# Designing a minibinder for a MIP18 family-like domain

The target is a MIP18 family-like domain-containing protein from the Terrabacteria group.

Target sequence: MAVGLVRLAFDCEAWLSLFARGVSVATSSEDVHEKLRAVIDPEIGINIVDLGLIYDVKVEPYTAAEGEPEAQPDDEHATITMTLTTPGCPAGPTILKEVNDETVAMEHIRKVDIDLTFTPMWSEEMMSEDVRWILGR

Starting binder: NEEARLRISRVPNDDGITYKIIYEYGGDKLSTITITDEETFKRLLKYLLERAGFENVEVEEEQ

Computed backbone of the complex, before any changes:
Amino acid sequence: MAVGLVRLAFDCEAWLSLFARGVSVATSSEDVHEKLRAVIDPEIGINIVDLGLIYDVKVEPYTAAEGEPEAQPDDEHATITMTLTTPGCPAGPTILKEVNDETVAMEHIRKVDIDLTFTPMWSEEMMSEDVRWILGR
Amino acid sequence: NEEARLRISRVPNDDGITYKIIYEYGGDKLSTITITDEETFKRLLKYLLERAGFENVEVEEEQ
């Protein structure tokens, strides 16, 4: 028990705010996934998150390397590992540009790294269950 | 919106070639797209240059 705080709880919401402070300033990987649902594969008509094109999202505090912009308080670095349905996909440039633009526009994100990989190769099993139902059934 | 500066990096390594397209947003934000697939890199670079107003873009590696 935090002794000093327990004895002064005269307002439940104020008491909870003291314990929850600092939590609301961080961007989660889920926040990035949600933002990326705005990116639609123009050949399939489905968002790239539900298509399973996003393999991983990591958000960390930003630390400026030499020659990079100076870090401000609460600056973040997002790393997105993603794929395309096939190498040389005609929609690839559009998708990659939109992932870049959507992520770099997010508040608090100072640096974005987008790693395009085909290892593992994308397959239809990577789509969400609902999308596979709609397209395959 | 401030225009981003585009910088291209080509890094040979033991497993092949790593291509990077680096966006620098006026000393503010930084974004890097890393690609090891040459065809996807060429398509993306062509697409970006065409949107910037260049026409009949062809992308070839420097010898």
């Amino acid at each position: 028990m935090a002794v000093g705080l327990v004895r002064l709880a005269f307002d439940c919401e104020a008491w909870l705010s003291l314990f929850a402070r600092g939590v609301s300033v961080a961007t989660s990987s889920e926040d990035v996934h949600e933002k990326l649902r705005a990116v639609i594969d123009p050949e399939i008509g489905i968002n790239i998150v539900d298509l399973g094109l996003i393999y991983d999202v990591k958000v960390e505090p930003y630390t400026a390397a030499e020659g990079e912009p100076e870090a401000q308080p609460d600056d973040e670095h997002a790393t997105i590992t993603m794929t395309l349905t096939t190498p040389g996909c005609p929609a690839g440039p559009t998708i990659l540009k939109e992932v870049n633009d959507e992520t770099v526009a997010m508040e608090h994100i100072r640096k974005v790294d987008i790693d395009l990989t085909f290892t593992p190769m994308w397959s239809e099993e990577m789509m969400s269950e609902d999308v596979r139902w709609i397209l395959g059934r | 919106n401030e225009e981003a500066r585009l910088r291209i990096s080509r890094v040979p390594n033991d497993d092949g070639i790593t291509y990077k397209i680096i966006y620098e947003y006026g000393g503010d934000k930084l974004s890097t797209i890393t690609i090891t697939d040459e065809e996807t890199f060429k398509r993306l670079l062509k697409y970006l240059l065409e949107r910037a107003g260049f026409e009949n873009v062809e992308v070839e590696e420097e010898q």

Every structure and binding outcome here is a computer prediction, not an experimental measurement.

## Trial 1: D28->W/I35->E/L48->W

Problem: On the binder's third strand, D28 forms a salt bridge and backbone hydrogen bond with target R110, and I35 touches target L116. Binder L48, in the helix, meets target K97. How does replacing all three compare with the parent sequence, the best design so far?

Solution: Predicted binding is greatly reduced, and no reliable pose emerges. Charge beside a leucine or tryptophan's bulk could be responsible.

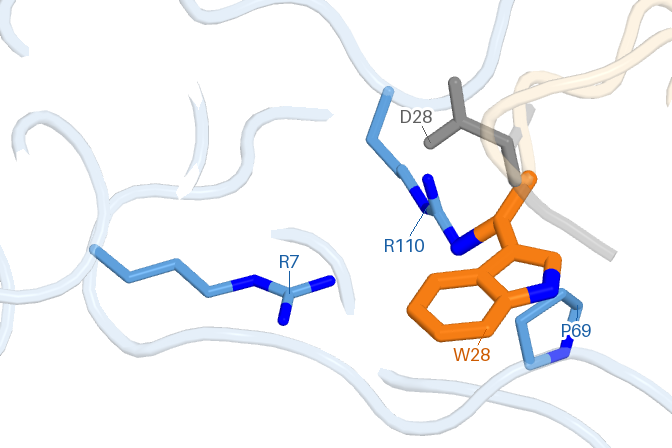
Binder D28->W near target R7, P69 and R110, with the old side chain gray, the new orange and target residues blue. Dashes in these pictures mark polar contacts in a single prediction; the text goes by what most predictions agree on, which may be fewer bonds.

## Trial 2: D28->R/D37->H

Problem: Binder D28 pairs with target R110, while loop residue D37 touches target F118. What happens when both acids go?

Solution: The pair is predicted to be helpful and becomes the parent sequence. R28 keeps the backbone bond, so the salt bridge seems dispensable. H37 touches target P87 as well as F118, perhaps because a ring suits those surfaces. Binder T40 switches its hydrogen bond from target G88 to P87.

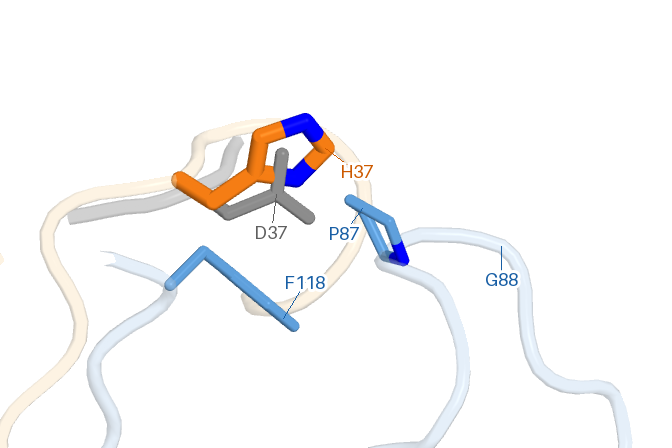
Binder D37->H beside target P87, G88 and F118.

## Trial 3: R28->L/I35->V/R51->S

Problem: Binder R28 bonds through its backbone to target R110, I35 meets target L116, and helix residue R51 has no lasting contact. Are smaller residues acceptable?

Solution: The variant scores below the parent sequence. L28 and V35 keep the same partners, so the contacts leave the drop unexplained.

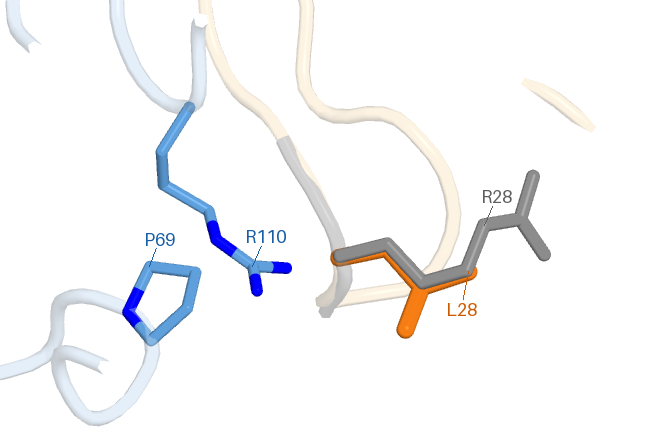
Binder R28->L near target P69 and R110.

## Trial 4: G27->I/I35->W

Problem: Binder loop residue G27 grazes target P69, and I35 rests against target L116. What does added bulk do?

Solution: It is predicted to be very harmful, although I27 gains a backbone bond to target R110 and W35 still reaches L116. The loop may need glycine's flexibility, or tryptophan may fit poorly.

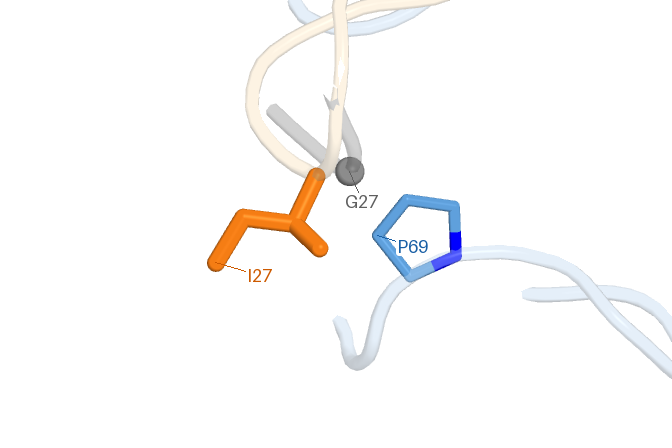
Binder G27->I beside target P69.

## Trial 5: R28->K/L44->F

Problem: Binder R28 bonds to target R110, and helix residue L44 lies against target P93 and L96. How do lysine and phenylalanine compare?

Solution: Predicted binding is about unchanged, and the parent sequence stays. K28 keeps the backbone bond. F44 additionally reaches target K97 while binder L48 loses it, possibly an even trade.

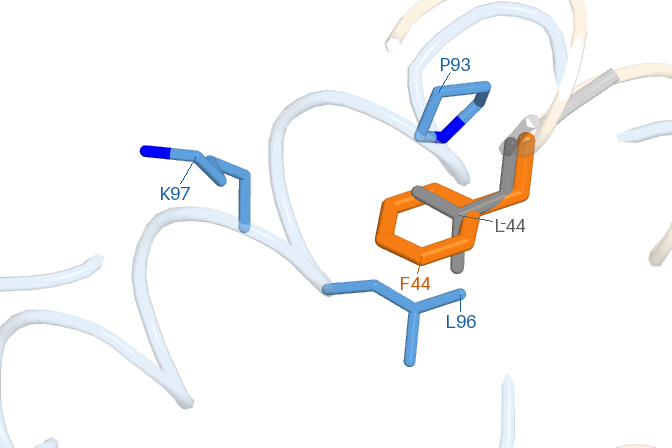
Binder L44->F with target P93, L96 and K97.

## Trial 6: K29->A/T34->V/Y47->V

Problem: On the third strand, binder K29 hydrogen-bonds to the backbone of target V104, M106 and I109, and T34 pairs with target I114 and L116. Binder helix residue Y47 covers target P93, T94 and K97. Can nonpolar residues substitute?

Solution: The variant scores far below the parent sequence, with no dependable pose. Alanine cannot make lysine's side-chain bonds and valine lacks tyrosine's reach, so either loss may matter.

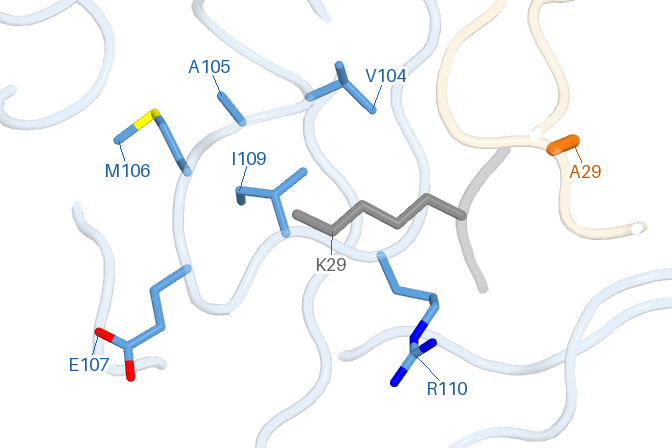
Binder K29->A, overlaid on the earlier pose, near target V104, M106, I109 and R110.

## Trial 7: Y23->F/I33->A/Y47->R

Problem: Binder Y23, on the second strand, touches target N100, I33 on the third meets target I114, and Y47 covers target P93, T94 and K97. What follows from these replacements?

Solution: Predicted binding falls sharply, and the pose is uncertain. Plausibly, alanine leaves a hydrophobic gap or arginine repels target K97.

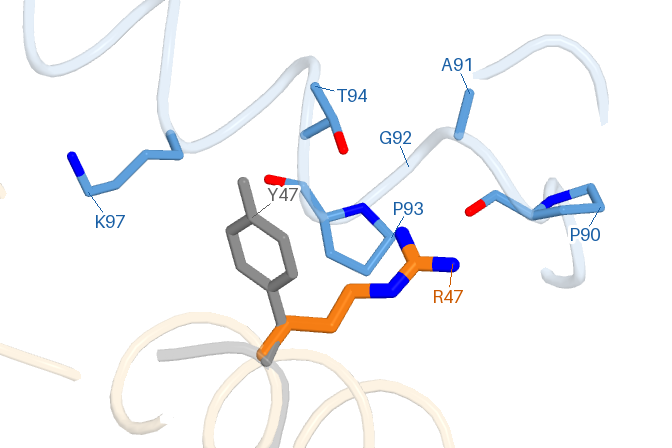
Binder Y47->R, overlaid on the earlier pose, near target P93, T94 and K97.

## Trial 8: T32->I/L44->F/L48->F

Problem: Binder strand residue T32 pairs with target V112 and I114, L44 touches target P93 and L96, and L48 meets target K97. Is more hydrophobic bulk useful?

Solution: The set is predicted to be harmful. The pairing persists and F44 adds target G92 and L116, but binder Y47 loses target T94 and K97. Two new rings may crowd the helix face.

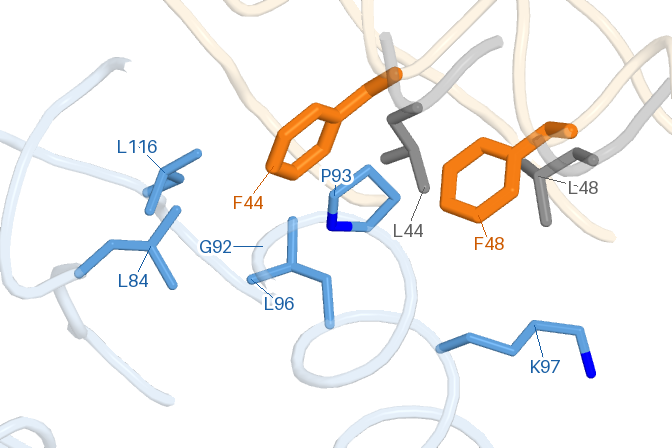
Binder L44->F/L48->F near target G92, P93, L96, K97 and L116.

## Trial 9: L30->A/L48->M

Problem: Binder strand residue L30 touches target E68 and K111 and pairs with target R110 and V112, while L48 meets target K97. Do these leucines matter?

Solution: Predicted binding is reduced. M48 still reaches K97, but A30 retains only the backbone pairing, suggesting that leucine's side chain contributes.

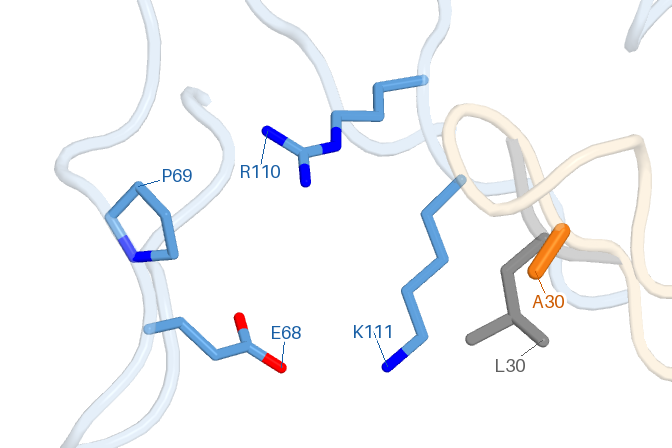
Binder L30->A near target E68, P69, R110 and K111.

## Trial 10: Y25->L/T32->L/L44->V

Problem: Binder Y25, on the second strand, hydrogen-bonds to target N100 and touches V104. Binder T32 pairs with target V112 and I114, and L44 meets target P93 and L96. How do aliphatic replacements fare?

Solution: They score far below the parent sequence. L32 adds target D113, but L25 loses steady contact and V44 keeps only P93. Thinner coverage of the target helix is a likely cause.

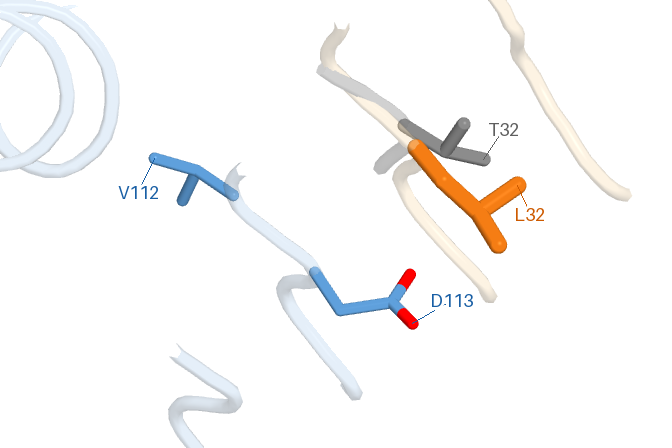
Binder T32->L beside target V112 and D113.

## Trial 11: R28->E/K29->P

Problem: Binder R28 bonds to target R110, and K29 to the backbone of target V104, M106 and I109. What do an acid and a proline do here?

Solution: Predicted binding is much reduced, and the pose shifts. E28 forms a salt bridge with R110, but P29 touches only target E68. Proline lacks lysine's amine and may distort the strand.

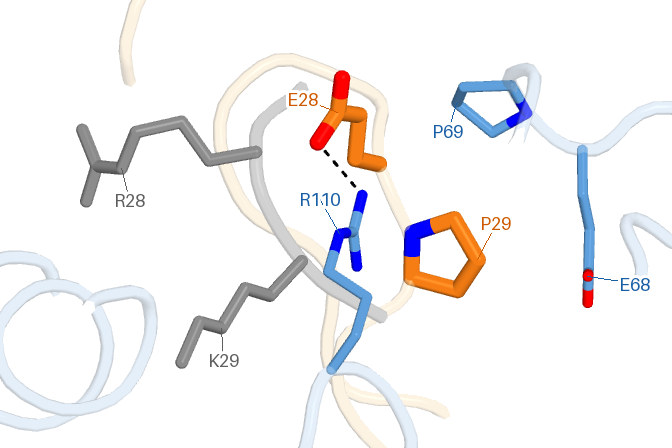
Binder R28->E/K29->P near target E68, P69 and R110, with the old binder overlaid on the new pose.

## Trial 12: K29->L/L30->V

Problem: Besides making three hydrogen bonds, binder K29 leans on target V104 and R110, while L30 touches target E68 and K111. Will leucine and valine serve?

Solution: The pair is predicted to be very harmful. V30 keeps its partners and adds target P69, while L29 keeps the packing without the hydrogen bonds. Binder R28 also loses its bond to R110, so this end of the strand may be less secure.

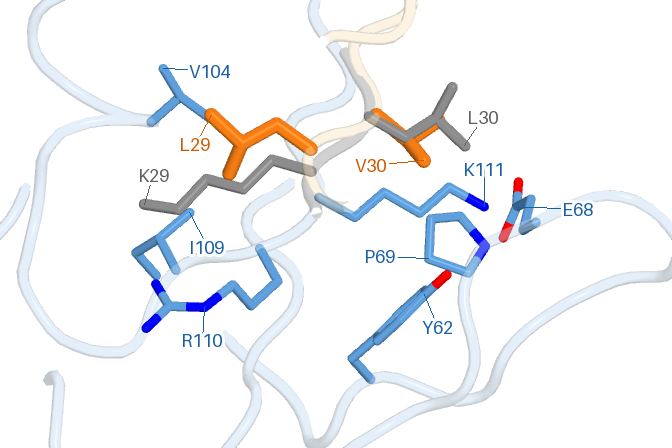
Binder K29->L/L30->V near target E68, P69, V104, R110 and K111.

## Trial 13: Y25->F/R28->L/L48->I

Problem: Binder Y25 contacts target N100 and V104, R28 bonds to target R110, and L48 meets target K97. What is the effect of changing all three?

Solution: The variant scores far below the parent sequence. L28 keeps its bond, but F25 has no stable contact and I48 only brushes K97. Tyrosine's hydroxyl may help position its ring, though these mutations cannot be separated.

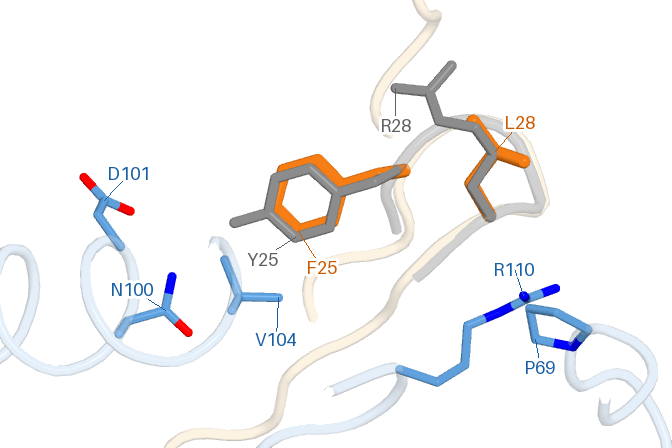
Binder Y25->F/R28->L near target P69, N100, V104 and R110.

## Trial 14: Y23->F/S31->Q

Problem: Binder Y23 touches target N100, and S31 on the third strand hydrogen-bonds to it. How does this site respond?

Solution: Predicted binding drops steeply. Both new residues touch N100, but neither hydrogen-bonds to it, and binder Y25 loses target N100 and V104. The longer glutamine may disrupt this polar cluster.

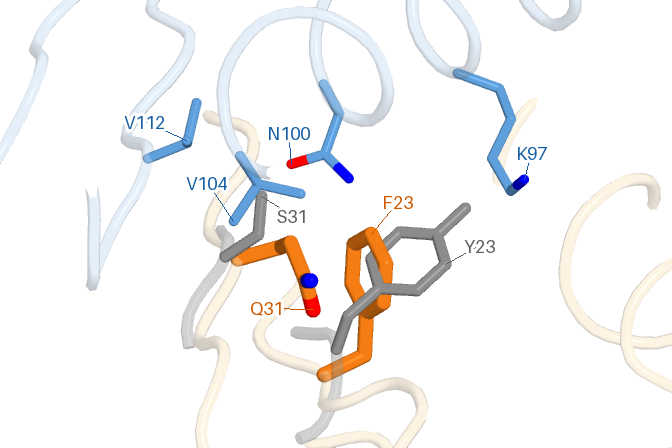
Binder Y23->F/S31->Q near target K97, N100, V104 and V112.

## Trial 15: E3->H/Y23->F/R51->D

Problem: Binder E3, in a loop, and R51, in the helix, make no lasting target contact, while Y23 touches target N100. What do these mutations change?

Solution: Predicted binding is improved, giving a new parent sequence. F23 keeps N100, binder L30 gains target P69, and binder F54 gains target K97. H3 and D51 make no steady contact, though an acid may suit the surroundings of K97 better than arginine. No single mutation can be credited, but F23 appears tolerable, which casts suspicion on its companions in trials 7 and 14.

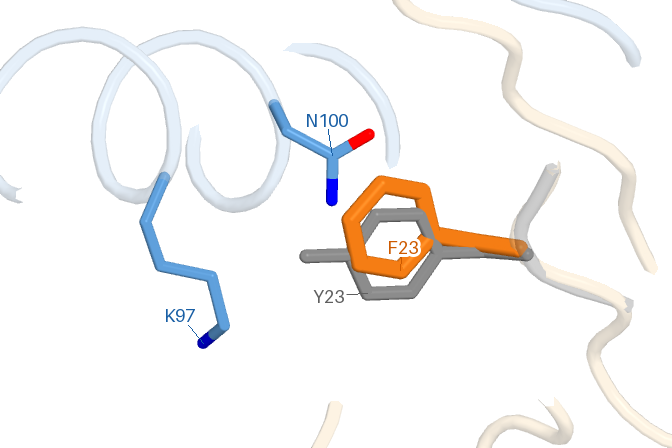
Binder Y23->F beside target K97 and N100.

## Trial 16: K29->P/R43->Q/F54->I

Problem: Binder K29 bonds to target V104, M106 and I109, helix residue R43 skims target G88, C89, P90 and P93, and loop residue F54 touches target K97. How does this combination fare?

Solution: It is predicted to be very harmful. Q43 gains a hydrogen bond to the G88 backbone, but P29 touches only target R110 and I54 loses K97. Proline may again unsettle the strand.

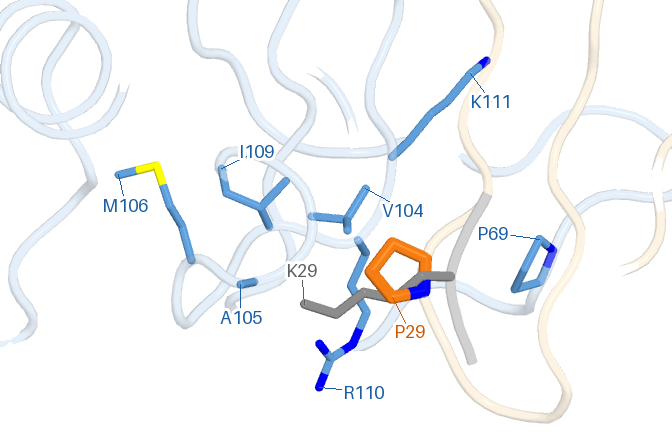
Binder K29->P near target V104, M106, I109 and R110.

## Trial 17: K29->V/L48->Y

Problem: Binder K29 bonds to the backbone of target V104, M106 and I109, and L48 meets target K97. What happens with valine and tyrosine?

Solution: The variant scores below the parent sequence. V29 contacts target E68 and K111 instead, and Y48 hydrogen-bonds to the backbone of target P93. Binder F23 and Y25 both lose target N100, and the new contacts apparently do not compensate.

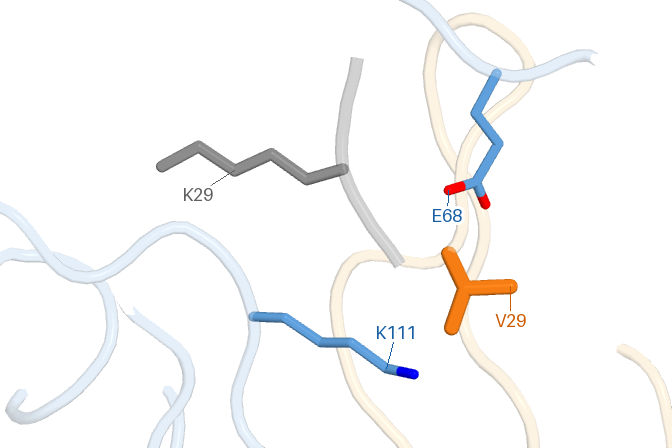
Binder K29->V near target E68 and K111, with the old binder overlaid on the new pose.

## Trial 18: K29->I/T40->V

Problem: Binder K29 makes its three hydrogen bonds, while helix residue T40 bonds to the backbone of target P87 and touches L116. Can branched hydrophobic residues stand in?

Solution: The pair is predicted to be roughly harmless, and the parent sequence stays. I29 makes only a backbone bond to target R110, and binder Y25 loses its contacts. V40 nestles against target P87, L116 and F118, perhaps offsetting those losses, so K29 is not indispensable.

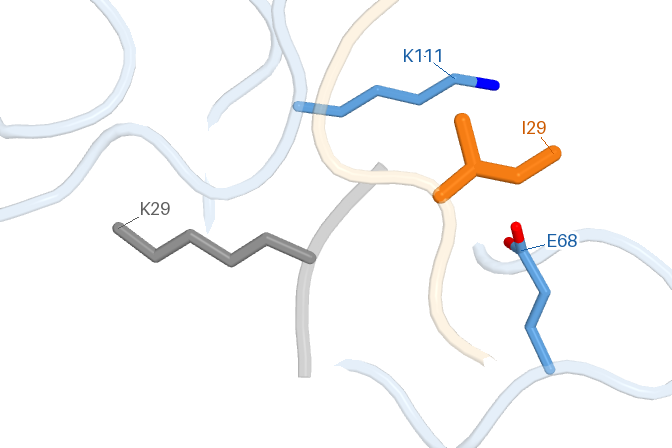
Binder K29->I near target E68 and K111, with the old binder overlaid on the new pose.

## What the predictions favor

The best design comes from trial 15 and carries E3->H/Y23->F/D28->R/D37->H/R51->D. It scores above the start, with a confidently modelled interface.

Final binder: NEHARLRISRVPNDDGITYKIIFEYGGRKLSTITITHEETFKRLLKYLLEDAGFENVEVEEEQ

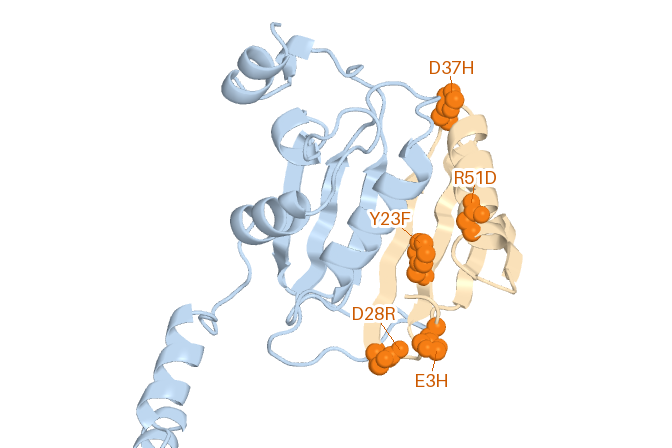
The final complex, with the target pale blue, the binder pale orange and side chains that differ from the start as orange spheres.

The predictions favor a binder strand whose positions 30, 32 and 34 pair with the target backbone from R110 to L116. Binder L30 covers target E68, P69 and K111, while medium-sized hydrophobic I33 and I35 meet target L96, I114 and L116. Position 28 works with arginine or lysine and needs no salt bridge. Lysine is the safest choice at 29, where it bonds to the backbone at the end of the target helix, although isoleucine is tolerated alongside V40.

Around target N100, the predictions favor an aromatic residue at binder position 23, tyrosine at 25 and a small, polar serine at 31. Binder H37 and threonine or valine at 40 suit the patch around target P87. Binder L44, Y47, L48 and F54 supply nonpolar surface against target P93 to K97.

Because mutations come in groups, the warnings are tentative. The predictions disfavor proline at binder position 29, bulk at 27 or 31, smaller residues at 30 or 33, and replacement of Y25, I35, Y47 or L48.